The target was a DUF4911 domain-containing protein from Bdellovibrionota, possibly a single domain of the full protein.

Target sequence: MANPSKSTPMNIPNDPTQSILKWIRLRSEDSAFVYTVLEASEGVCAYSTLEHRPGDRHRDIELIVPIGFISEVDRILADLVTQLEGECYVLPESPESKQNS

Starting design: SNVALMKEVNELIEWANELIEEAEKLGDDELIRMLKRLKKNLQMFLAMAEQISDDDHKAIEVIRKALEIIYDDLMDILEEIKAEEEEKKKKKN

Computed backbone of the complex, before any changes:
């Protein structure tokens, strides 16, 4: 009756071996430039593109950032926002977080 | 510098200029803005191509992948221009 496979979430804050997620939204016409910057940054974070619908004028990117590189990634993202004249946005939460369980 | 890559980028810039002229004829400010932004990004890639060495194959491949994305964006805009030109011809009498 008791569930032996208890799954306690790994919610140890500030674990230096863990990663966090960050999200940015950009105009679709800026995606090539943003991907180029992120490819140059592969040593500090990984990224993946989130799904979009045909005709969407934006793209959302999920960044996987090791805790030790948060400050460096934040600087990279701030530079991107500046280079793209504010047309790139750092999102405070996942654009798909409405159903996080 | 990589002269072949700079030529590839310049060809896309010239295409963007042609599409800007067509979008201006239509008066479609959204397409004009999108095209000018793609052109700005191409100019940034041109500057990158001026700075990289011909034997930096990783950097060249990264830029070429970016140019493929921009090519696709320009094709999408061309299709929008064609559709809008057809609609404008139907309304003109």
């Amino acid at each position: 009756m008791a569930n032996p496979s208890k799954s306690t979430p790994m919610n140890i804050p500030n674990d230096p071996t863990q990663s966090i997620l960050k999200w940015i939204r950009l105009r679709s016409e800026d995606s090539a430039f943003v991907y180029t910057v992120l490819e140059a940054s592969e040593g500090v974070c990984a990224y993946s593109t989130l799904e979009h619908r045909p005709g969407d004028r934006h793209r959302d990117i999920e960044l996987i950032v090791p805790i030790g590189f948060i400050s460096e990634v934040d600087r990279i993202l701030a530079d991107l926002v500046t280079q793209l004249e504010g047309e790139c946005y750092v999102l405070p939460e996942s654009p798909e977080s409405k159903q996080n369980s | 510098s990589n002269v072949a890559l700079m030529k590839e980028v310049n060809e896309l810039i010239e295409w963007a200029n042609e599409l800007i002229e067509e979008a201006e004829k239509l008066g479609d400010d959204e397409l004009i803005r999108m095209l000018k932004r793609l052109k700005k990004n191409l100019q940034m890639f041109l500057a990158m191509a001026e700075q990289i060495s011909d034997d930096d194959h990783k950097a060249i491949e990264v830029i070429r992948k970016a140019l493929e994305i921009i090519y696709d964006d320009l094709m999408d805009i061309l299709e929008e221009i064609k559709a809008e030109e057809e609609e404008k011809k139907k309304k003109k009498n």

The starting design, a 93-residue minibinder, laid its second and third helices against a mostly helical patch of the target. Binder Met44, Phe45, Ala66, Ile69 and Ile70 gathered around target Ala32, Phe33, Tyr35 and Thr36. Salt bridges flanked this centre, reaching target residues including Asp30, Glu42 and Arg57.

All structures and binding effects described here were computed, not measured. Each variant was built from and compared with the reference, meaning the best design up to that point.

## Position 66

The first swap was alanine 66 to proline, in the binder's third helix, where the alanine rested against target Ala32. Predicted affinity was lower than for the reference, and the variant could not be placed reliably on the target. Proline lacks a backbone amide hydrogen and probably distorted the helix.

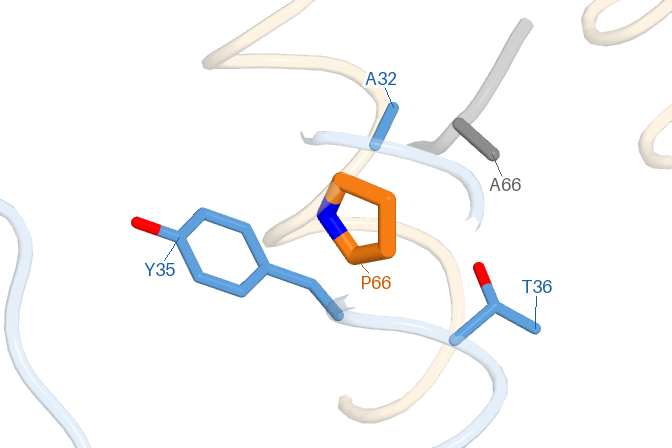
Alanine 66 to proline near target Ala32, Tyr35 and Thr36, with the old side chain gray, the new one orange and target residues blue. Only one of the repeated predictions is pictured each time, with dashes for its possible hydrogen bonds; the text counts only contacts that most of the models share.

## Positions 45 and 66

This variant combined phenylalanine 45 to asparagine, in the second helix, with alanine 66 to arginine. Both old residues touched target Ala32, and Phe45 also met Phe33 and Thr36. So edited, the binder was predicted to bind far less strongly, with no dependable binding arrangement. Lost nonpolar surface, a bulky charge at the centre, or both could have been responsible.

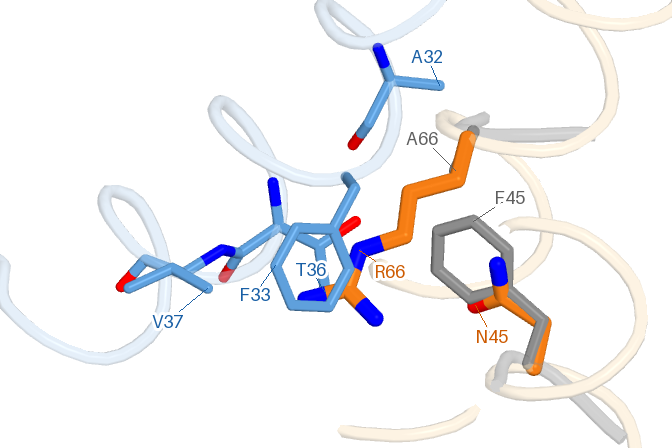
Phenylalanine 45 to asparagine and alanine 66 to arginine, overlaid on the reference pose near target Ala32, Phe33 and Thr36.

## Position 41

Asparagine 41 to tyrosine replaced a second-helix residue that hydrogen-bonded to target Asp30 and the backbone of Glu29. The swap made the modelled binding far better, and this variant became the reference.

Tyr41 kept a hydrogen bond to Asp30 while lying against both Asp30 and target Phe33. Adding ring contact without giving up the polar partner likely explained the gain. Elsewhere, binder Arg33 lost its salt bridge to target Glu87, and Ala66 eased away from Ala32.

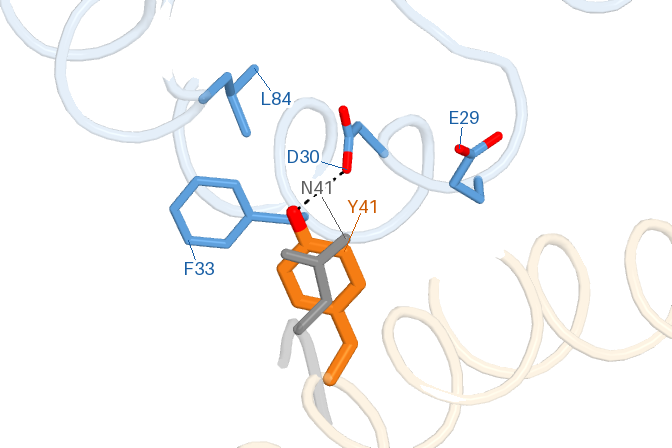
Asparagine 41 to tyrosine beside target Glu29, Asp30 and Phe33.

## Position 66

Alanine 66 to leucine enlarged a residue that now only grazed target Ala32, Tyr35 and Thr36. Computed affinity fell far below the reference. Leucine pressed against those same residues, but binder Phe45 and Val62 both lost contact with Thr36. It seemed to wedge the surfaces apart.

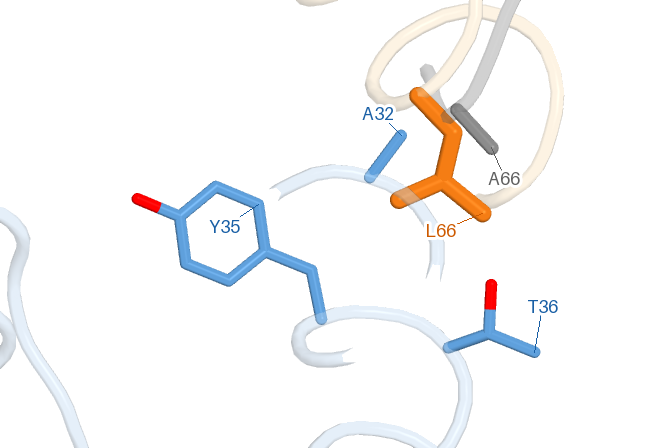
Alanine 66 to leucine beside target Ala32, Tyr35 and Thr36.

## Positions 41 and 80

Tyrosine 41 to lysine came with glutamate 80 to aspartate. The tyrosine had engaged target Asp30 and Phe33, while the third-helix glutamate paired with target Arg57. The binder was expected to bind much less strongly, and its placement was uncertain. Losing the ring was a plausible cause, though the shorter acid may have contributed.

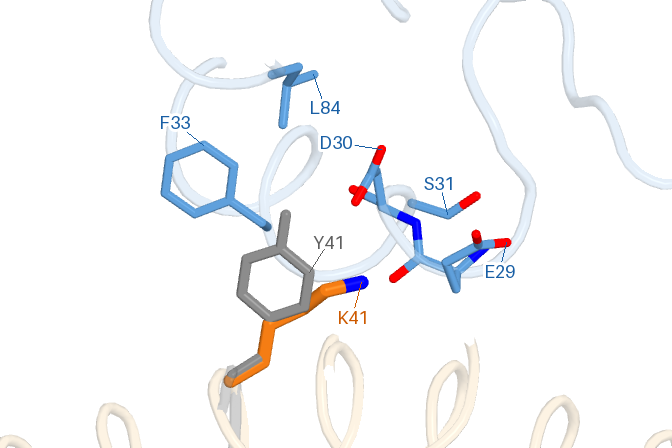
Tyrosine 41 to lysine, overlaid on the reference pose near target Asp30 and Phe33.

## Position 41

Tyrosine 41 to histidine put a smaller ring where tyrosine had met target Asp30 and Phe33. This made predicted binding worse.

His41 retained the hydrogen bond and the Phe33 contact but no longer lay against Asp30, suggesting that it covered the site less fully. Other contacts shifted too: binder Glu30 switched from target Arg57 to Arg27, and binder Phe45 and Lys65 left target Ala32 and Tyr35, respectively.

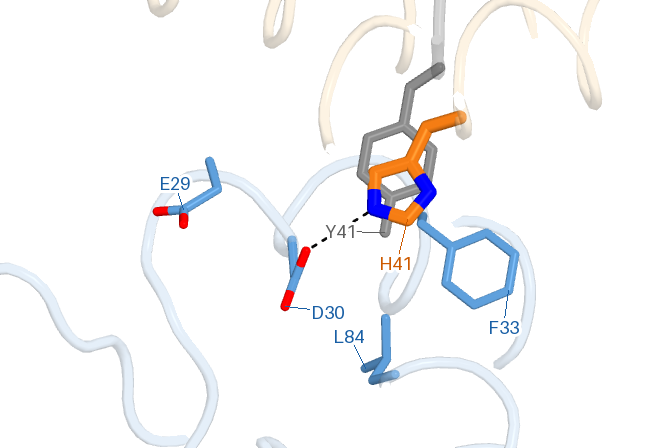
Tyrosine 41 to histidine beside target Asp30 and Phe33.

## Position 41

Tyrosine 41 to leucine placed a purely nonpolar side chain at the same Asp30 and Phe33 site on the target. Predicted affinity was far lower than for the reference. Leucine still touched Phe33 but could not hydrogen-bond to Asp30, so hydrophobic contact alone appeared insufficient.

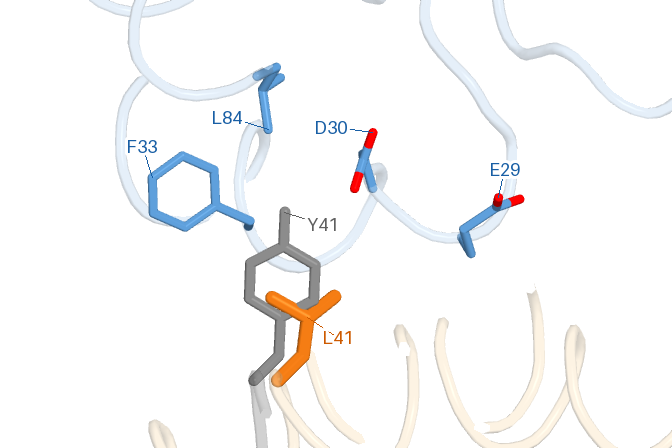
Tyrosine 41 to leucine beside target Asp30 and Phe33.

## Position 66

Alanine 66 to tyrosine introduced a ring where the methyl group had brushed target Ala32, Tyr35 and Thr36. The binder was predicted to bind far less strongly, and no convincing pose emerged. As with leucine, there was probably too little room.

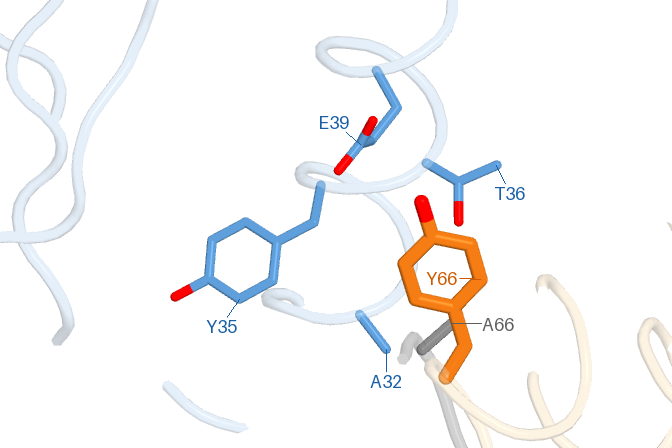
Alanine 66 to tyrosine near target Ala32, Tyr35 and Thr36.

## Positions 41 and 55

Tyrosine 41 to asparagine restored the original residue opposite target Asp30 and Phe33. It came with aspartate 55 to serine, in a binder loop with no lasting target contact. Together they made modelled binding far worse.

Asn41 recovered its original hydrogen bonds but missed Phe33, while binder Lys65 and Ile69 lost target Tyr35 and Ser31, respectively. Given the earlier comparison of asparagine and tyrosine, the missing ring was the likelier cause.

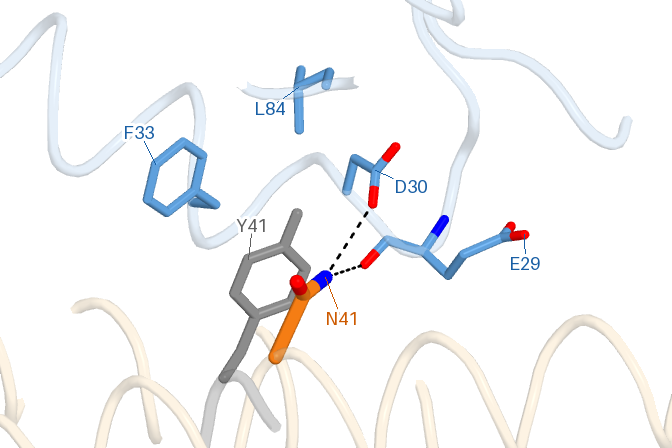
Tyrosine 41 to asparagine beside target Glu29, Asp30 and Phe33.

## Position 66

Alanine 66 to serine added a hydroxyl to the residue skimming target Ala32, Tyr35 and Thr36. Computed affinity was similar to the reference, which was kept. Serine was apparently small enough to fit, but its new hydrogen bond to Thr36 brought no clear benefit, perhaps because it only replaced bonds to water.

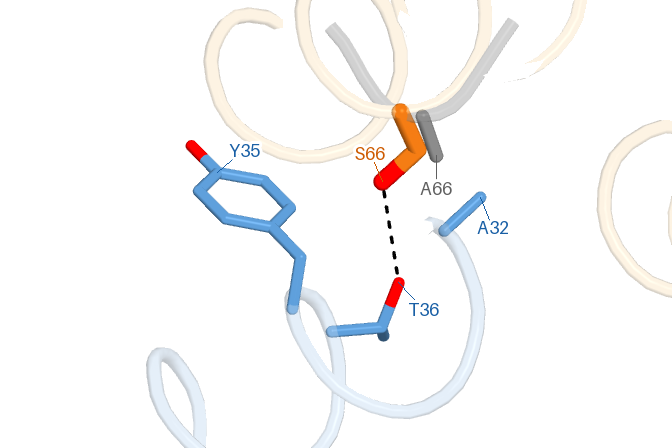
Alanine 66 to serine beside target Ala32, Tyr35 and Thr36.

## Positions 33 and 62

Arginine 33 to glutamate accompanied valine 62 to tyrosine. Binder Arg33 had no persistent partner by now, while Val62, in the third helix, sat against target Thr36 and Glu39. The edited binder was expected to bind less strongly.

Tyr62 touched Glu39 but lost Thr36. Glu33 found no partner, and binder Arg37 moved its salt bridge from target Asp30 to Glu29. Either a poorly fitting ring or the charge reversal could have explained the decline.

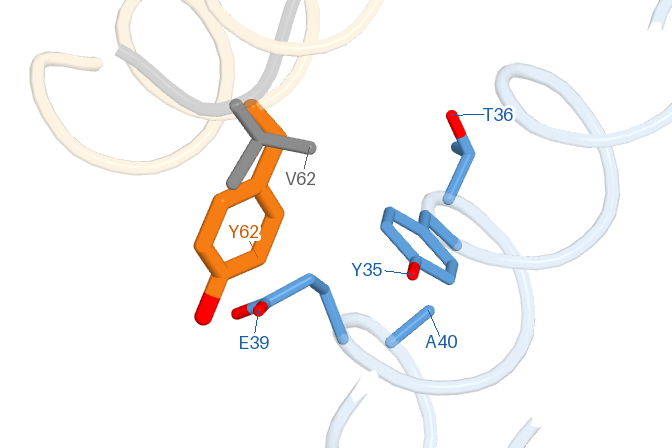
Valine 62 to tyrosine near target Thr36 and Glu39.

## Positions 38 and 80

Leucine 38 to lysine was paired with glutamate 80 to threonine. The second-helix leucine had leaned on target Glu29, and the glutamate had bridged to target Arg57. These swaps made predicted binding far worse.

Lys38 still touched Glu29 but formed no salt bridge, and Thr80 lost hold of the target. The broken Arg57 pairing may have mattered, as may the loss of leucine's nonpolar bulk.

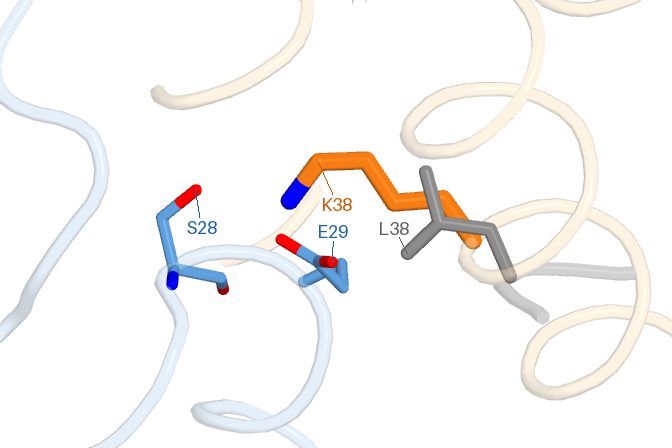
Leucine 38 to lysine beside target Ser28 and Glu29.

## Position 34

Methionine 34 to tyrosine changed a second-helix residue lying against target Glu29 and Arg57. Modelled affinity was lower than for the reference.

Tyr34 kept those contacts and hydrogen-bonded to target Ser28. However, salt bridges from binder Glu30 to target Arg57 and from binder Asp76 to target Arg59 disappeared. The rigid ring may have disturbed a charged network that flexible methionine accommodated.

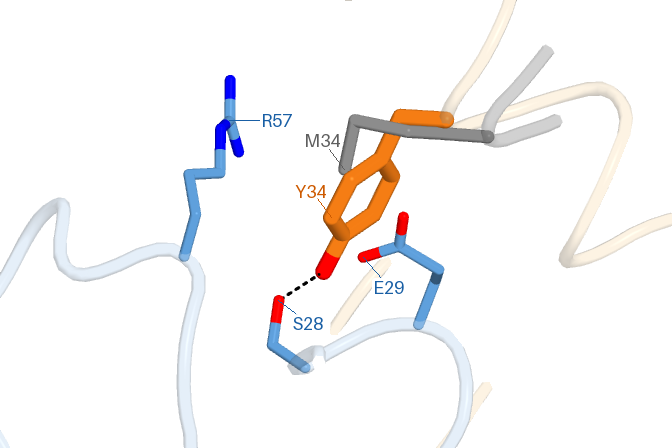
Methionine 34 to tyrosine among target Ser28, Glu29 and Arg57.

## Position 45

Phenylalanine 45 to isoleucine shortened a side chain touching target Ala32 and Thr36. The binder was predicted to bind about as strongly, and the reference stood. Ile45 made no sustained target contact, suggesting that the phenyl ring was dispensable in this design.

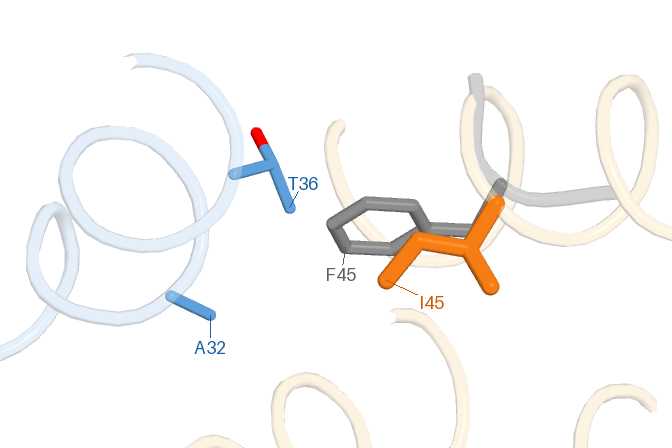
Phenylalanine 45 to isoleucine near target Ala32 and Thr36.

## Positions 44 and 62

Methionine 44 to valine came with valine 62 to glutamine. The methionine had touched target Phe33, and the valine Thr36 and Glu39. The pair left computed binding essentially unchanged and was not kept.

Val44 fell out of steady contact, and Gln62 only brushed target Tyr35 and Glu39. The contacts did not explain why these losses cost so little.

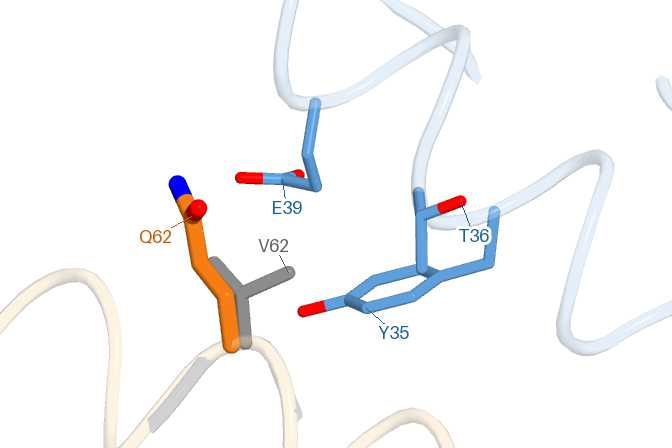
Valine 62 to glutamine near target Tyr35, Thr36 and Glu39.

## Positions 62 and 73

Valine 62 to isoleucine and aspartate 73 to glutamate each added a carbon in the third helix. Val62 had met target Thr36 and Glu39, while Asp73 had scarcely reached target Ser28, Glu29 and Arg59. Predicted affinity was higher, and the variant became the reference with both swaps.

Ile62 preserved valine's contacts, while Glu73 settled against Ser28 and formed a salt bridge with Arg59. The acid's longer reach offered a plausible explanation, but neither swap was tested alone.

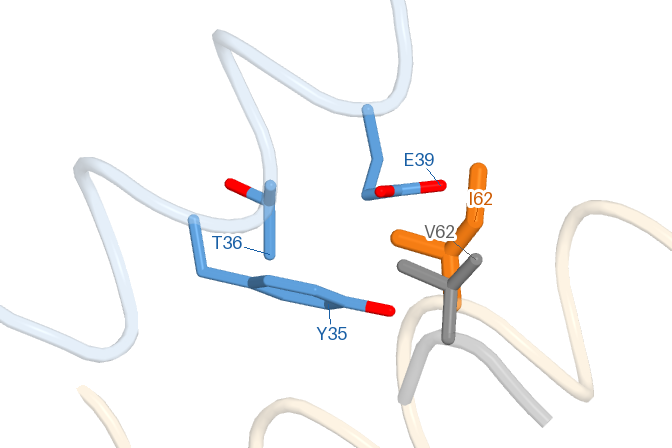
Valine 62 to isoleucine beside target Thr36 and Glu39.

## Positions 55 and 78

Aspartate 55 to serine, in the loop, joined leucine 78 to arginine, in the third helix. Neither old residue had a stable target contact. The binder was expected to bind about as strongly, so the reference stayed. The new residues made no lasting contact either, which probably explained the indifference.

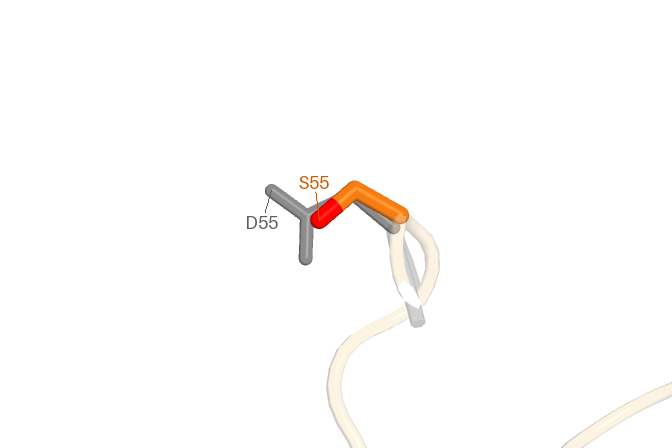
Aspartate 55 to serine, with no target residue near enough to draw.

## Position 58

Lysine 58 to arginine changed a third-helix residue that formed a salt bridge with target Glu42. The swap made no appreciable difference to predicted binding and was not adopted. Arg58 kept the bridge, lay along Glu42 and hydrogen-bonded to the backbone of target Glu39. Lysine seemingly already supplied the useful feature, a positive charge.

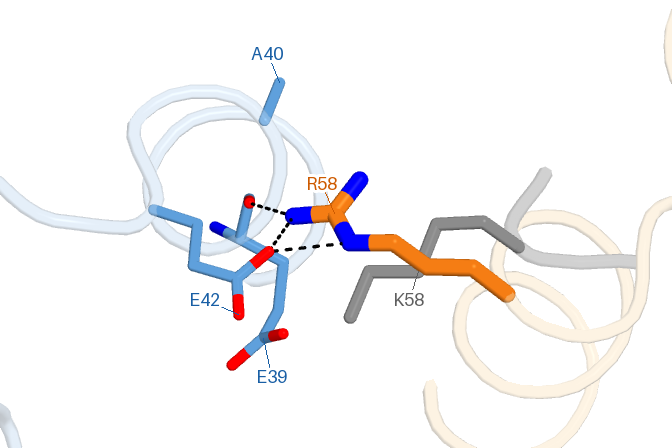
Lysine 58 to arginine beside target Glu39 and Glu42.

## The final design and the target's preferences

The best design overall carried asparagine 41 to tyrosine, valine 62 to isoleucine and aspartate 73 to glutamate. It was predicted to bind far better than the start, with a confidently modelled interface.

Final design: SNVALMKEVNELIEWANELIEEAEKLGDDELIRMLKRLKKYLQMFLAMAEQISDDDHKAIEIIRKALEIIYDELMDILEEIKAEEEEKKKKKN

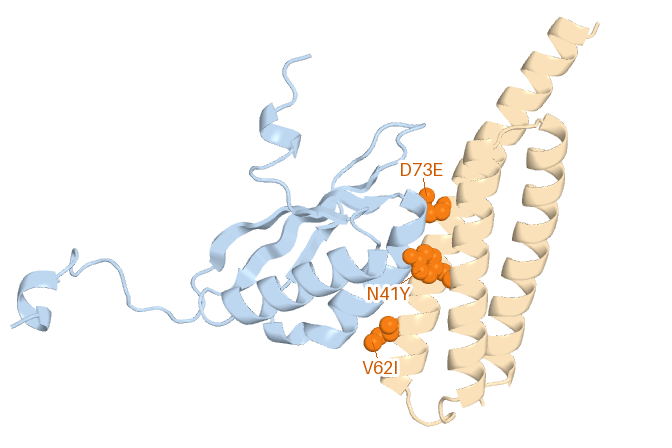
The final complex, with the target pale blue, the binder pale orange and side chains that differ from the start as orange spheres.

The predictions most clearly favored tyrosine at binder position 41, covering target Phe33 while hydrogen-bonding to Asp30. They also favored a small residue, alanine or serine, at 66, and flexible methionine over tyrosine at 34. Binder Ile69 and Ile70 supplied nonpolar contact with target Ala32 but were never varied.

On the flanks, the predictions favored acids facing target Arg57 and Arg59, with lysine or arginine at 58 facing Glu42. Support for Glu73 and Ile62, and for keeping Glu80 and Leu38, came only from paired swaps. Positions 44, 45, 55 and 78 tolerated some change.

The swaps to avoid, by these predictions, were proline or bulky residues at 66, replacements for Tyr41, and rings that added a local contact while displacing their neighbours' contacts.